The target is an Hpt domain-containing protein from Gammaproteobacteria.

Target sequence: MEEAPPASGGIENDPELQEIFKQETSSHFATISGFIEQTRAGNNDAAQIPAEIPRAFHTICGSARMVGLMPLASLNKSLELYTDSLVEQQQAPDKTALALMEDGVDTGKALIAWLFDKSQAEPNIESLLSRIEAAGQRRRPSAPKKQPTTDTPPESN

Starting minibinder sequence: SMYDELRRLFRELYRRVEEDPENAEEIFRDFERRFRELHRRYGVSREIRRRYRMLRGVAEAYKRGMPPEDLVEDFASFVEDALDAVEEEARAQ

All structures and binding effects described here are computed predictions, not measurements.

## Step 1: D70F and D81E

On the binder's fourth helix, Asp70 rests against the target's Arg65 and Asp81 grazes its Thr59. What happens with a ring at 70 and a longer acid at 81?

The predicted effect is positive, and this becomes the working design. The pose shifts, leaving Phe70 against Arg65 and Glu81 near the target's like-charged Glu24. These contacts do not explain the gain.

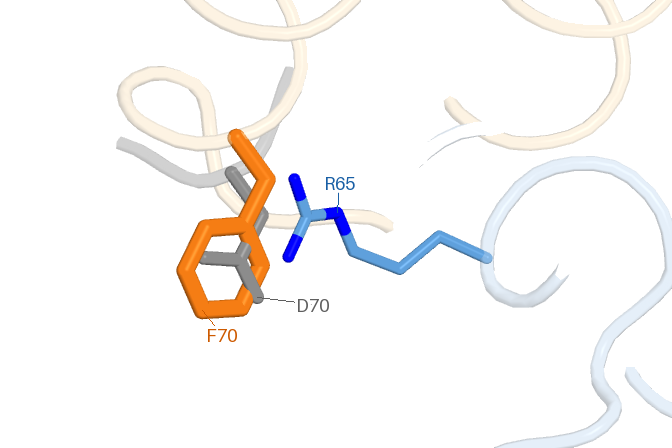
D70F beside the target's Arg65, with the old side chain gray, the new one orange and target residues blue. Dashes in these pictures mark polar contacts in a single prediction; the text goes by what most predictions agree on, which may be fewer bonds.

## Step 2: R53L and M66Y

The binder's Arg53, on helix 3, forms salt bridges with the target's Asp14 and Glu16 and leans on Ile20. Its loop residue Met66 touches the target's Arg65. Can leucine and tyrosine stand in?

The predicted effect is negative, so both are dropped. Leu53 stays against Glu16 and Ile20, and Tyr66 against Arg65. Leucine cannot pair with the acids, which is the likely cost.

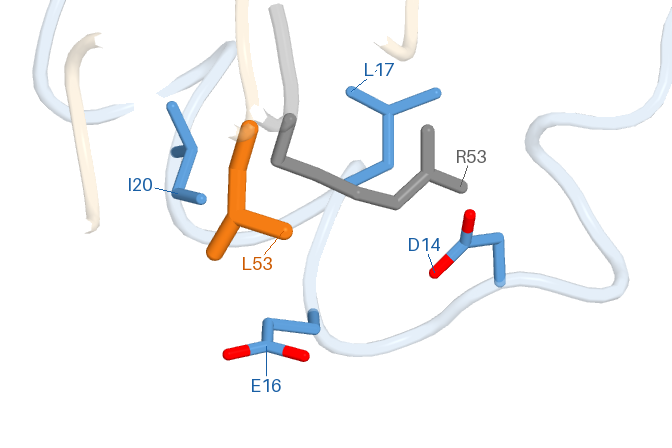
R53L with the target's Asp14, Glu16, Leu17 and Ile20.

## Step 3: R53M, M54R and E73L

Beside the binder's Arg53 and its acidic partners, Met54 covers the target's Ile20 and Glu24. On helix 4, Glu73 hydrogen-bonds to the target's His58 and pairs with Arg65 and Lys77. How does rearranging these charges play out?

The predicted effect is strongly negative, and no reliable pose emerges. Removing salt bridges on both helices while putting a charge beside Ile20 may be too much.

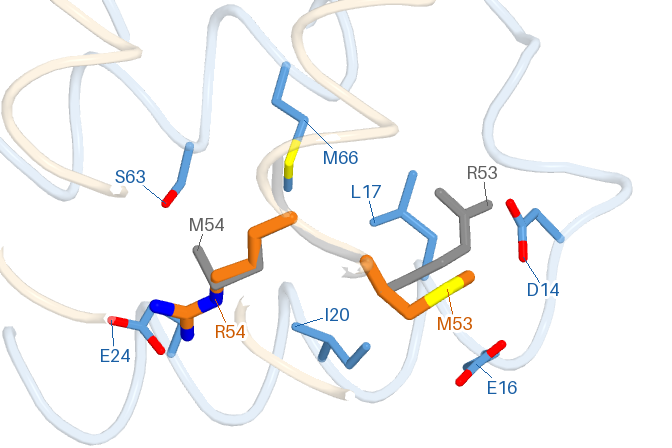
R53M and M54R laid onto the earlier pose, near the target's Asp14, Glu16, Ile20, Glu24 and Met66.

## Step 4: R64L and F78Y

The binder's Arg64 only brushes the target's Met66, while Phe78 lies on Gly62 and Ser63. What do a leucine and an added hydroxyl do?

Here the predicted effect is strongly negative. Leu64 finds no lasting contact, and Tyr78 hydrogen-bonds to Ser63 and touches Thr59 instead of Gly62. Perhaps the hydroxyl pulls the ring off the flat surface that glycine offers.

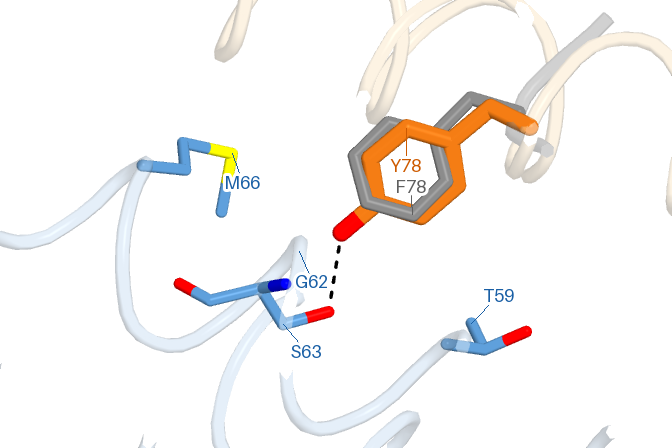
F78Y with the target's Thr59, Gly62, Ser63 and Met66.

## Step 5: R50K, V58T and A76G

The binder's Arg50 lies along the target's Ile20 and hydrogen-bonds to Gln23. Val58 touches the target's Met66, and Ala76 has no lasting partner. Do three modest mutations matter?

They do: the predicted effect is positive, and all three join the working design. Lys50 keeps arginine's contacts and adds a salt bridge to Glu24, a plausible source of the gain. Thr58 only skims Met66, and Gly76 remains unengaged.

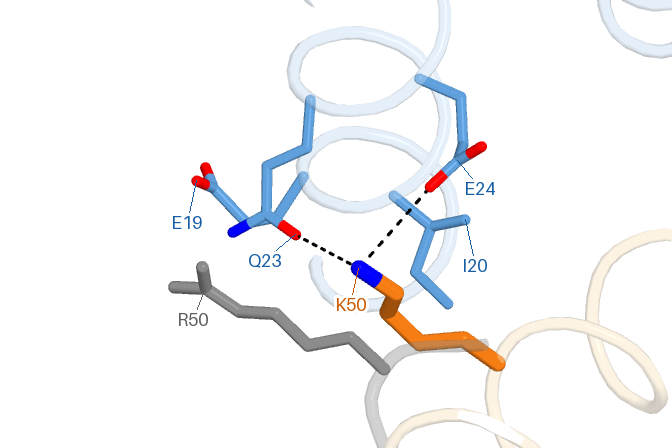
R50K with the target's Glu19, Ile20, Gln23 and Glu24.

## Step 6: T58Y and E69W

The binder's Thr58 hardly reaches the target's Met66, and Glu69 has no steady contact. What comes of a large aromatic at each?

The pair has a negative predicted effect. Tyr58 reaches the target's Gly62 and Met66, and Trp69 meets Pro153 and Pro154 in its tail. However, the pose shifts and the binder's Glu73 no longer rests on His58, so the bulk may displace better contacts.

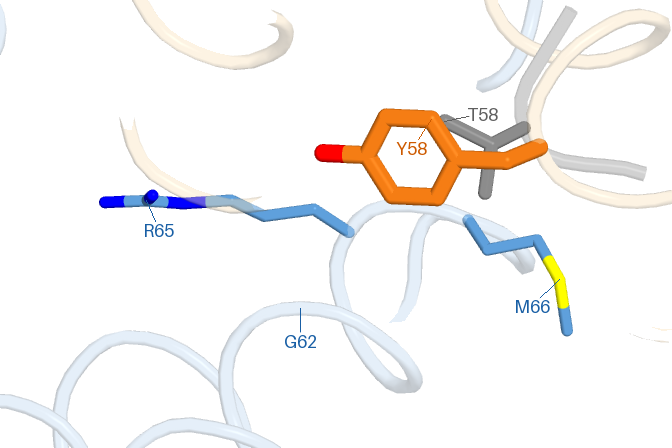
T58Y with the target's Gly62, Arg65 and Met66.

## Step 7: R36E and D74Y

Arg36, on the binder's second helix, touches the target's Met1. Asp74 sits on the target's Gly62 and pairs with Arg65. How does a charge reversal fare alongside a tyrosine?

The predicted effect is strongly negative. Glu36 loses touch with the target. Tyr74 spreads over His58, Cys61, Gly62 and Arg65, but the salt bridges from binder positions 73 and 74 to Arg65 vanish. The wider contact probably cannot replace them.

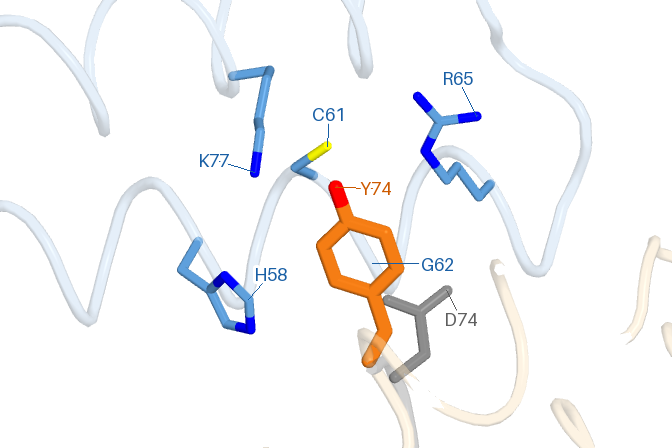
D74Y with the target's His58, Cys61, Gly62, Arg65 and Lys77.

## Step 8: R51Q, T58S and S77Q

The binder's Arg51 pairs with the target's Glu24, Thr58 skims its Met66, and Ser77 grazes His58 and Thr59. What if all three become different uncharged polar residues?

For this trio the predicted effect is negative. Gln77 hydrogen-bonds to Thr59's backbone and Ser58 changes little, but Gln51 lets go of Glu24, and the binder's Phe78 leaves Ser63. The lost salt bridge or crowding by Gln77 could be responsible.

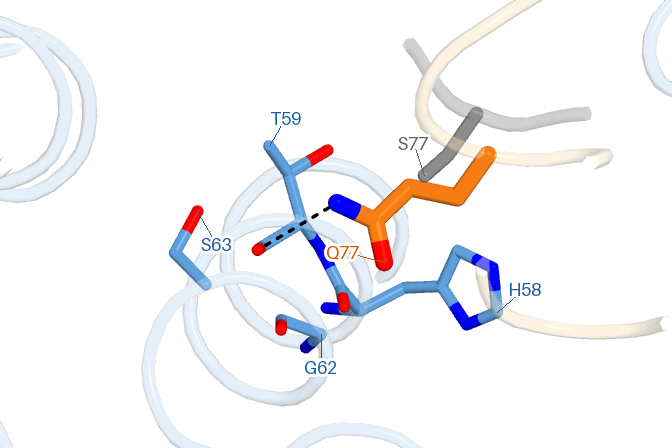
S77Q with the target's His58, Thr59, Gly62 and Ser63.

## Step 9: R36E, K50L and F70Y

The binder's Arg36 touches the target's Met1, Lys50 engages Ile20, Gln23 and Glu24, and Phe70 rests on Arg65. How do glutamate, leucine and tyrosine compare?

A strongly negative effect is predicted, with a shifted pose. Tyr70 stays on Arg65, while Leu50 touches Glu16 and Ile20 without lysine's polar bonds, a likely loss. Glu36 again detaches, so it is a suspect shared with step 7.

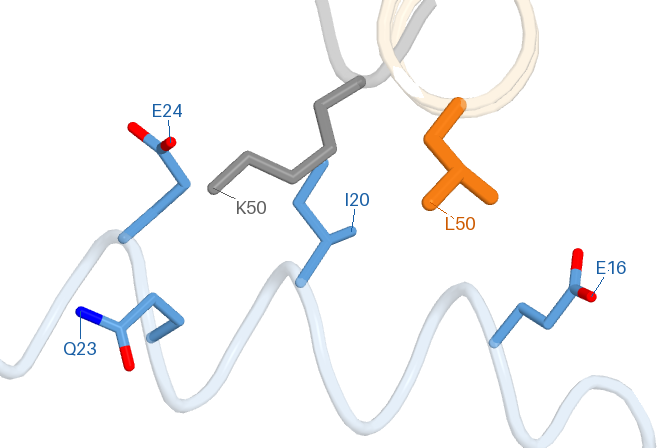
K50L with the target's Glu16, Ile20, Gln23 and Glu24.

## Step 10: R51Y and F70D

The binder's Arg51 pairs with the target's Glu24, and Phe70 lies on Arg65. What if the ring and the charge trade ends of the interface?

The predicted effect is neutral, and the working design stays. Tyr51 scarcely reaches Glu24, while Asp70 forms a salt bridge with Arg65. One ion pair may offset the other.

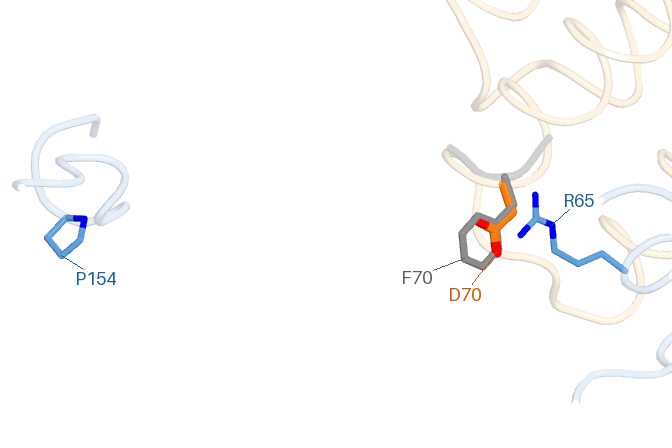
F70D with the target's Arg65 and Pro154.

## Step 11: E60Y, F70I and E81K

The binder's Glu60 has no steady partner, and Phe70 touches the target's Arg65. Glu81 now hydrogen-bonds to the target's His28, close to Glu24. What follows from two hydrophobic residues and a reversed charge?

The predicted effect is strongly negative. Tyr60 finds the target's Pro5 and Pro6, and Ile70 keeps Arg65, but Lys81 gives up His28 for Thr59. The binder's Arg53 also loses Asp14, and its Glu73 loses Arg65. These polar losses probably outweigh the new packing.

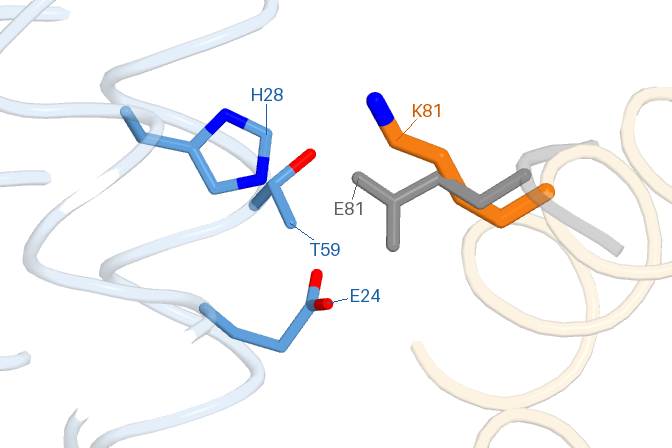
E81K with the target's Glu24, His28 and Thr59.

## Step 12: E60P and E69K

Neither Glu60 nor Glu69 of the binder holds a steady contact with the target. Are they free to change?

Apparently not in this way, as the predicted effect is strongly negative. Neither new residue engages the target, and the binder's Ala61 leaves the target's Met66. Proline may distort helix 3, though this pair cannot establish that.

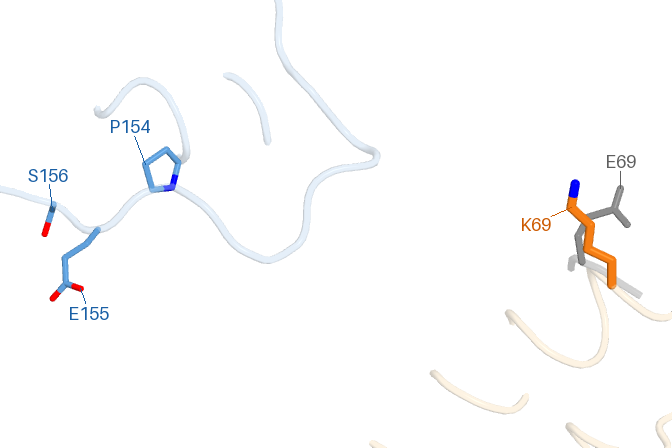
E69K near the target's Pro154, Glu155 and Ser156.

## Step 13: E60V and E69M

What about valine and methionine in place of the same two unpartnered binder glutamates?

Again the predicted effect is strongly negative. The binder adopts a different pose, with neither residue in steady contact, so the contacts offer no explanation. The glutamates may support the binder's own fold or charge balance.

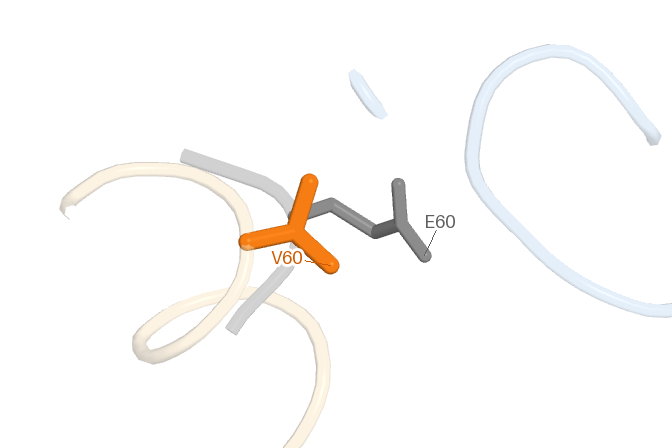
E60V with the old binder laid onto the new pose and no target residue close enough to draw.

## Step 14: M54I and F70E

The binder's Met54 covers the target's Ile20 and Glu24, and Phe70 rests on Arg65. Do a branched side chain and an acid make a difference?

The predicted effect is neutral, so neither is kept. Ile54 retains methionine's contacts and adds the target's Met66, while Glu70 pairs with Arg65. Arginine's long chain and charged tip seem to accommodate either a ring or an acid at 70.

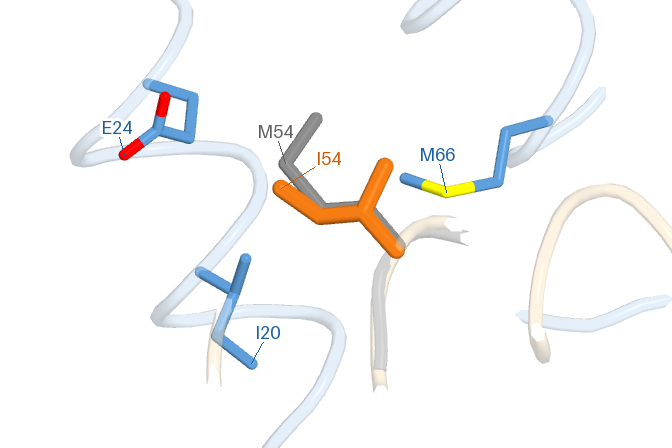
M54I with the old binder laid onto the new pose, beside the target's Ile20, Glu24 and Met66.

## Step 15: R51K and S77A

The binder's Arg51 pairs with the target's Glu24, and Ser77 grazes His58 and Thr59. What happens when both get smaller?

The predicted effect is positive, and both enter the working design. Lys51 keeps the Glu24 bridge, though Lys50 loses its own, and Ala77 just brushes His58. The binder's Glu81 gains the target's Arg55 and Thr59, and Met54 reaches the target's Met66. Alanine, which favors helices, may let helix 4 settle better.

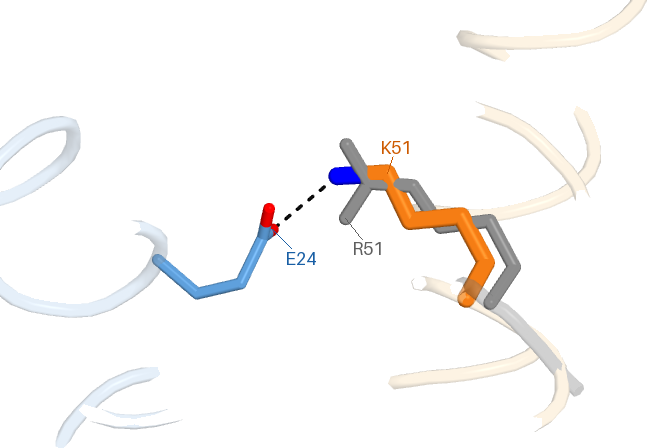
R51K with the target's Glu24.

## Step 16: F35P, R56H and D84A

The binder's Phe35 and Arg56 have no steady target contacts, while Asp84 pairs with the target's Arg55. How do proline, histidine and alanine fare?

Their predicted effect is negative. None holds a contact, and the binder's Glu81 and Glu73 lose their bridges to Arg55 and Arg65, respectively. Weaker charge pairing is a likely cause, and proline may also disturb helix 2.

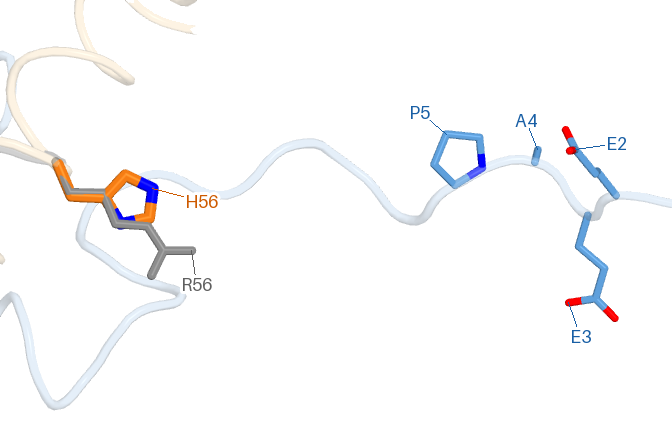
R56H near the target's Glu2, Glu3, Ala4 and Pro5.

## Step 17: F35Y, D74E and E81M

The binder's Phe35 has no target partner, Asp74 pairs with the target's Arg65, and Glu81 engages His28, Arg55 and Thr59. What do two conservative mutations and a methionine bring?

The predicted effect is strongly negative. Tyr35 stays unengaged, Glu74 touches Gly62 and Arg65 without a salt bridge, and Met81 retains only Thr59. Losing polar bonds at both 74 and 81 probably accounts for the drop.

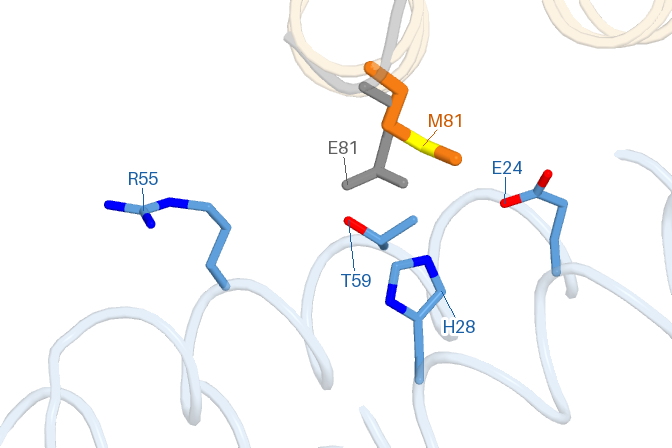
E81M with the target's Glu24, His28, Arg55 and Thr59.

## What this target wants

The best design is the one from step 15, carrying R50K, R51K, V58T, D70F, A76G, S77A and D81E. Its modelled interface is confident, and it is predicted to be far better than the start.

Final sequence: SMYDELRRLFRELYRRVEEDPENAEEIFRDFERRFRELHRRYGVSREIRKKYRMLRGTAEAYKRGMPPEFLVEDFGAFVEEALDAVEEEARAQ

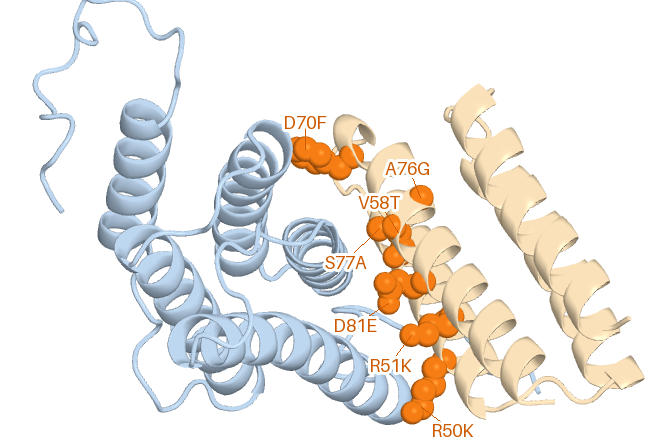
The final complex, with the target pale blue, the binder pale orange and side chains that differ from the start as orange spheres.

Mutations always came in groups, so lessons about single positions are inferences. On the binder's helix 3, the predictions favor long positive side chains: Lys50 by the target's Ile20 and Gln23, Lys51 facing Glu24, and Arg53 facing Asp14 and Glu16. Position 54 suits a hydrophobic residue over the target's Ile20 and Met66.

On helix 4 they favor acids: Glu73 and Asp74 facing the target's Arg65, and Glu80, Glu81 and Asp84 facing its Arg55, with Glu81 also bonding to His28. Between these groups, they favor a small residue at 77 and phenylalanine at 78, lying over the target's Thr59, Gly62 and Ser63. Position 70 appears to accept phenylalanine or an acid.

The predictions generally disfavor trading these charges for hydrophobic contact, putting tyrosine at 58, 74 or 78, and placing proline within helices. They also caution against replacing the binder's Arg36, Glu60 or Glu69, however little these touch the target.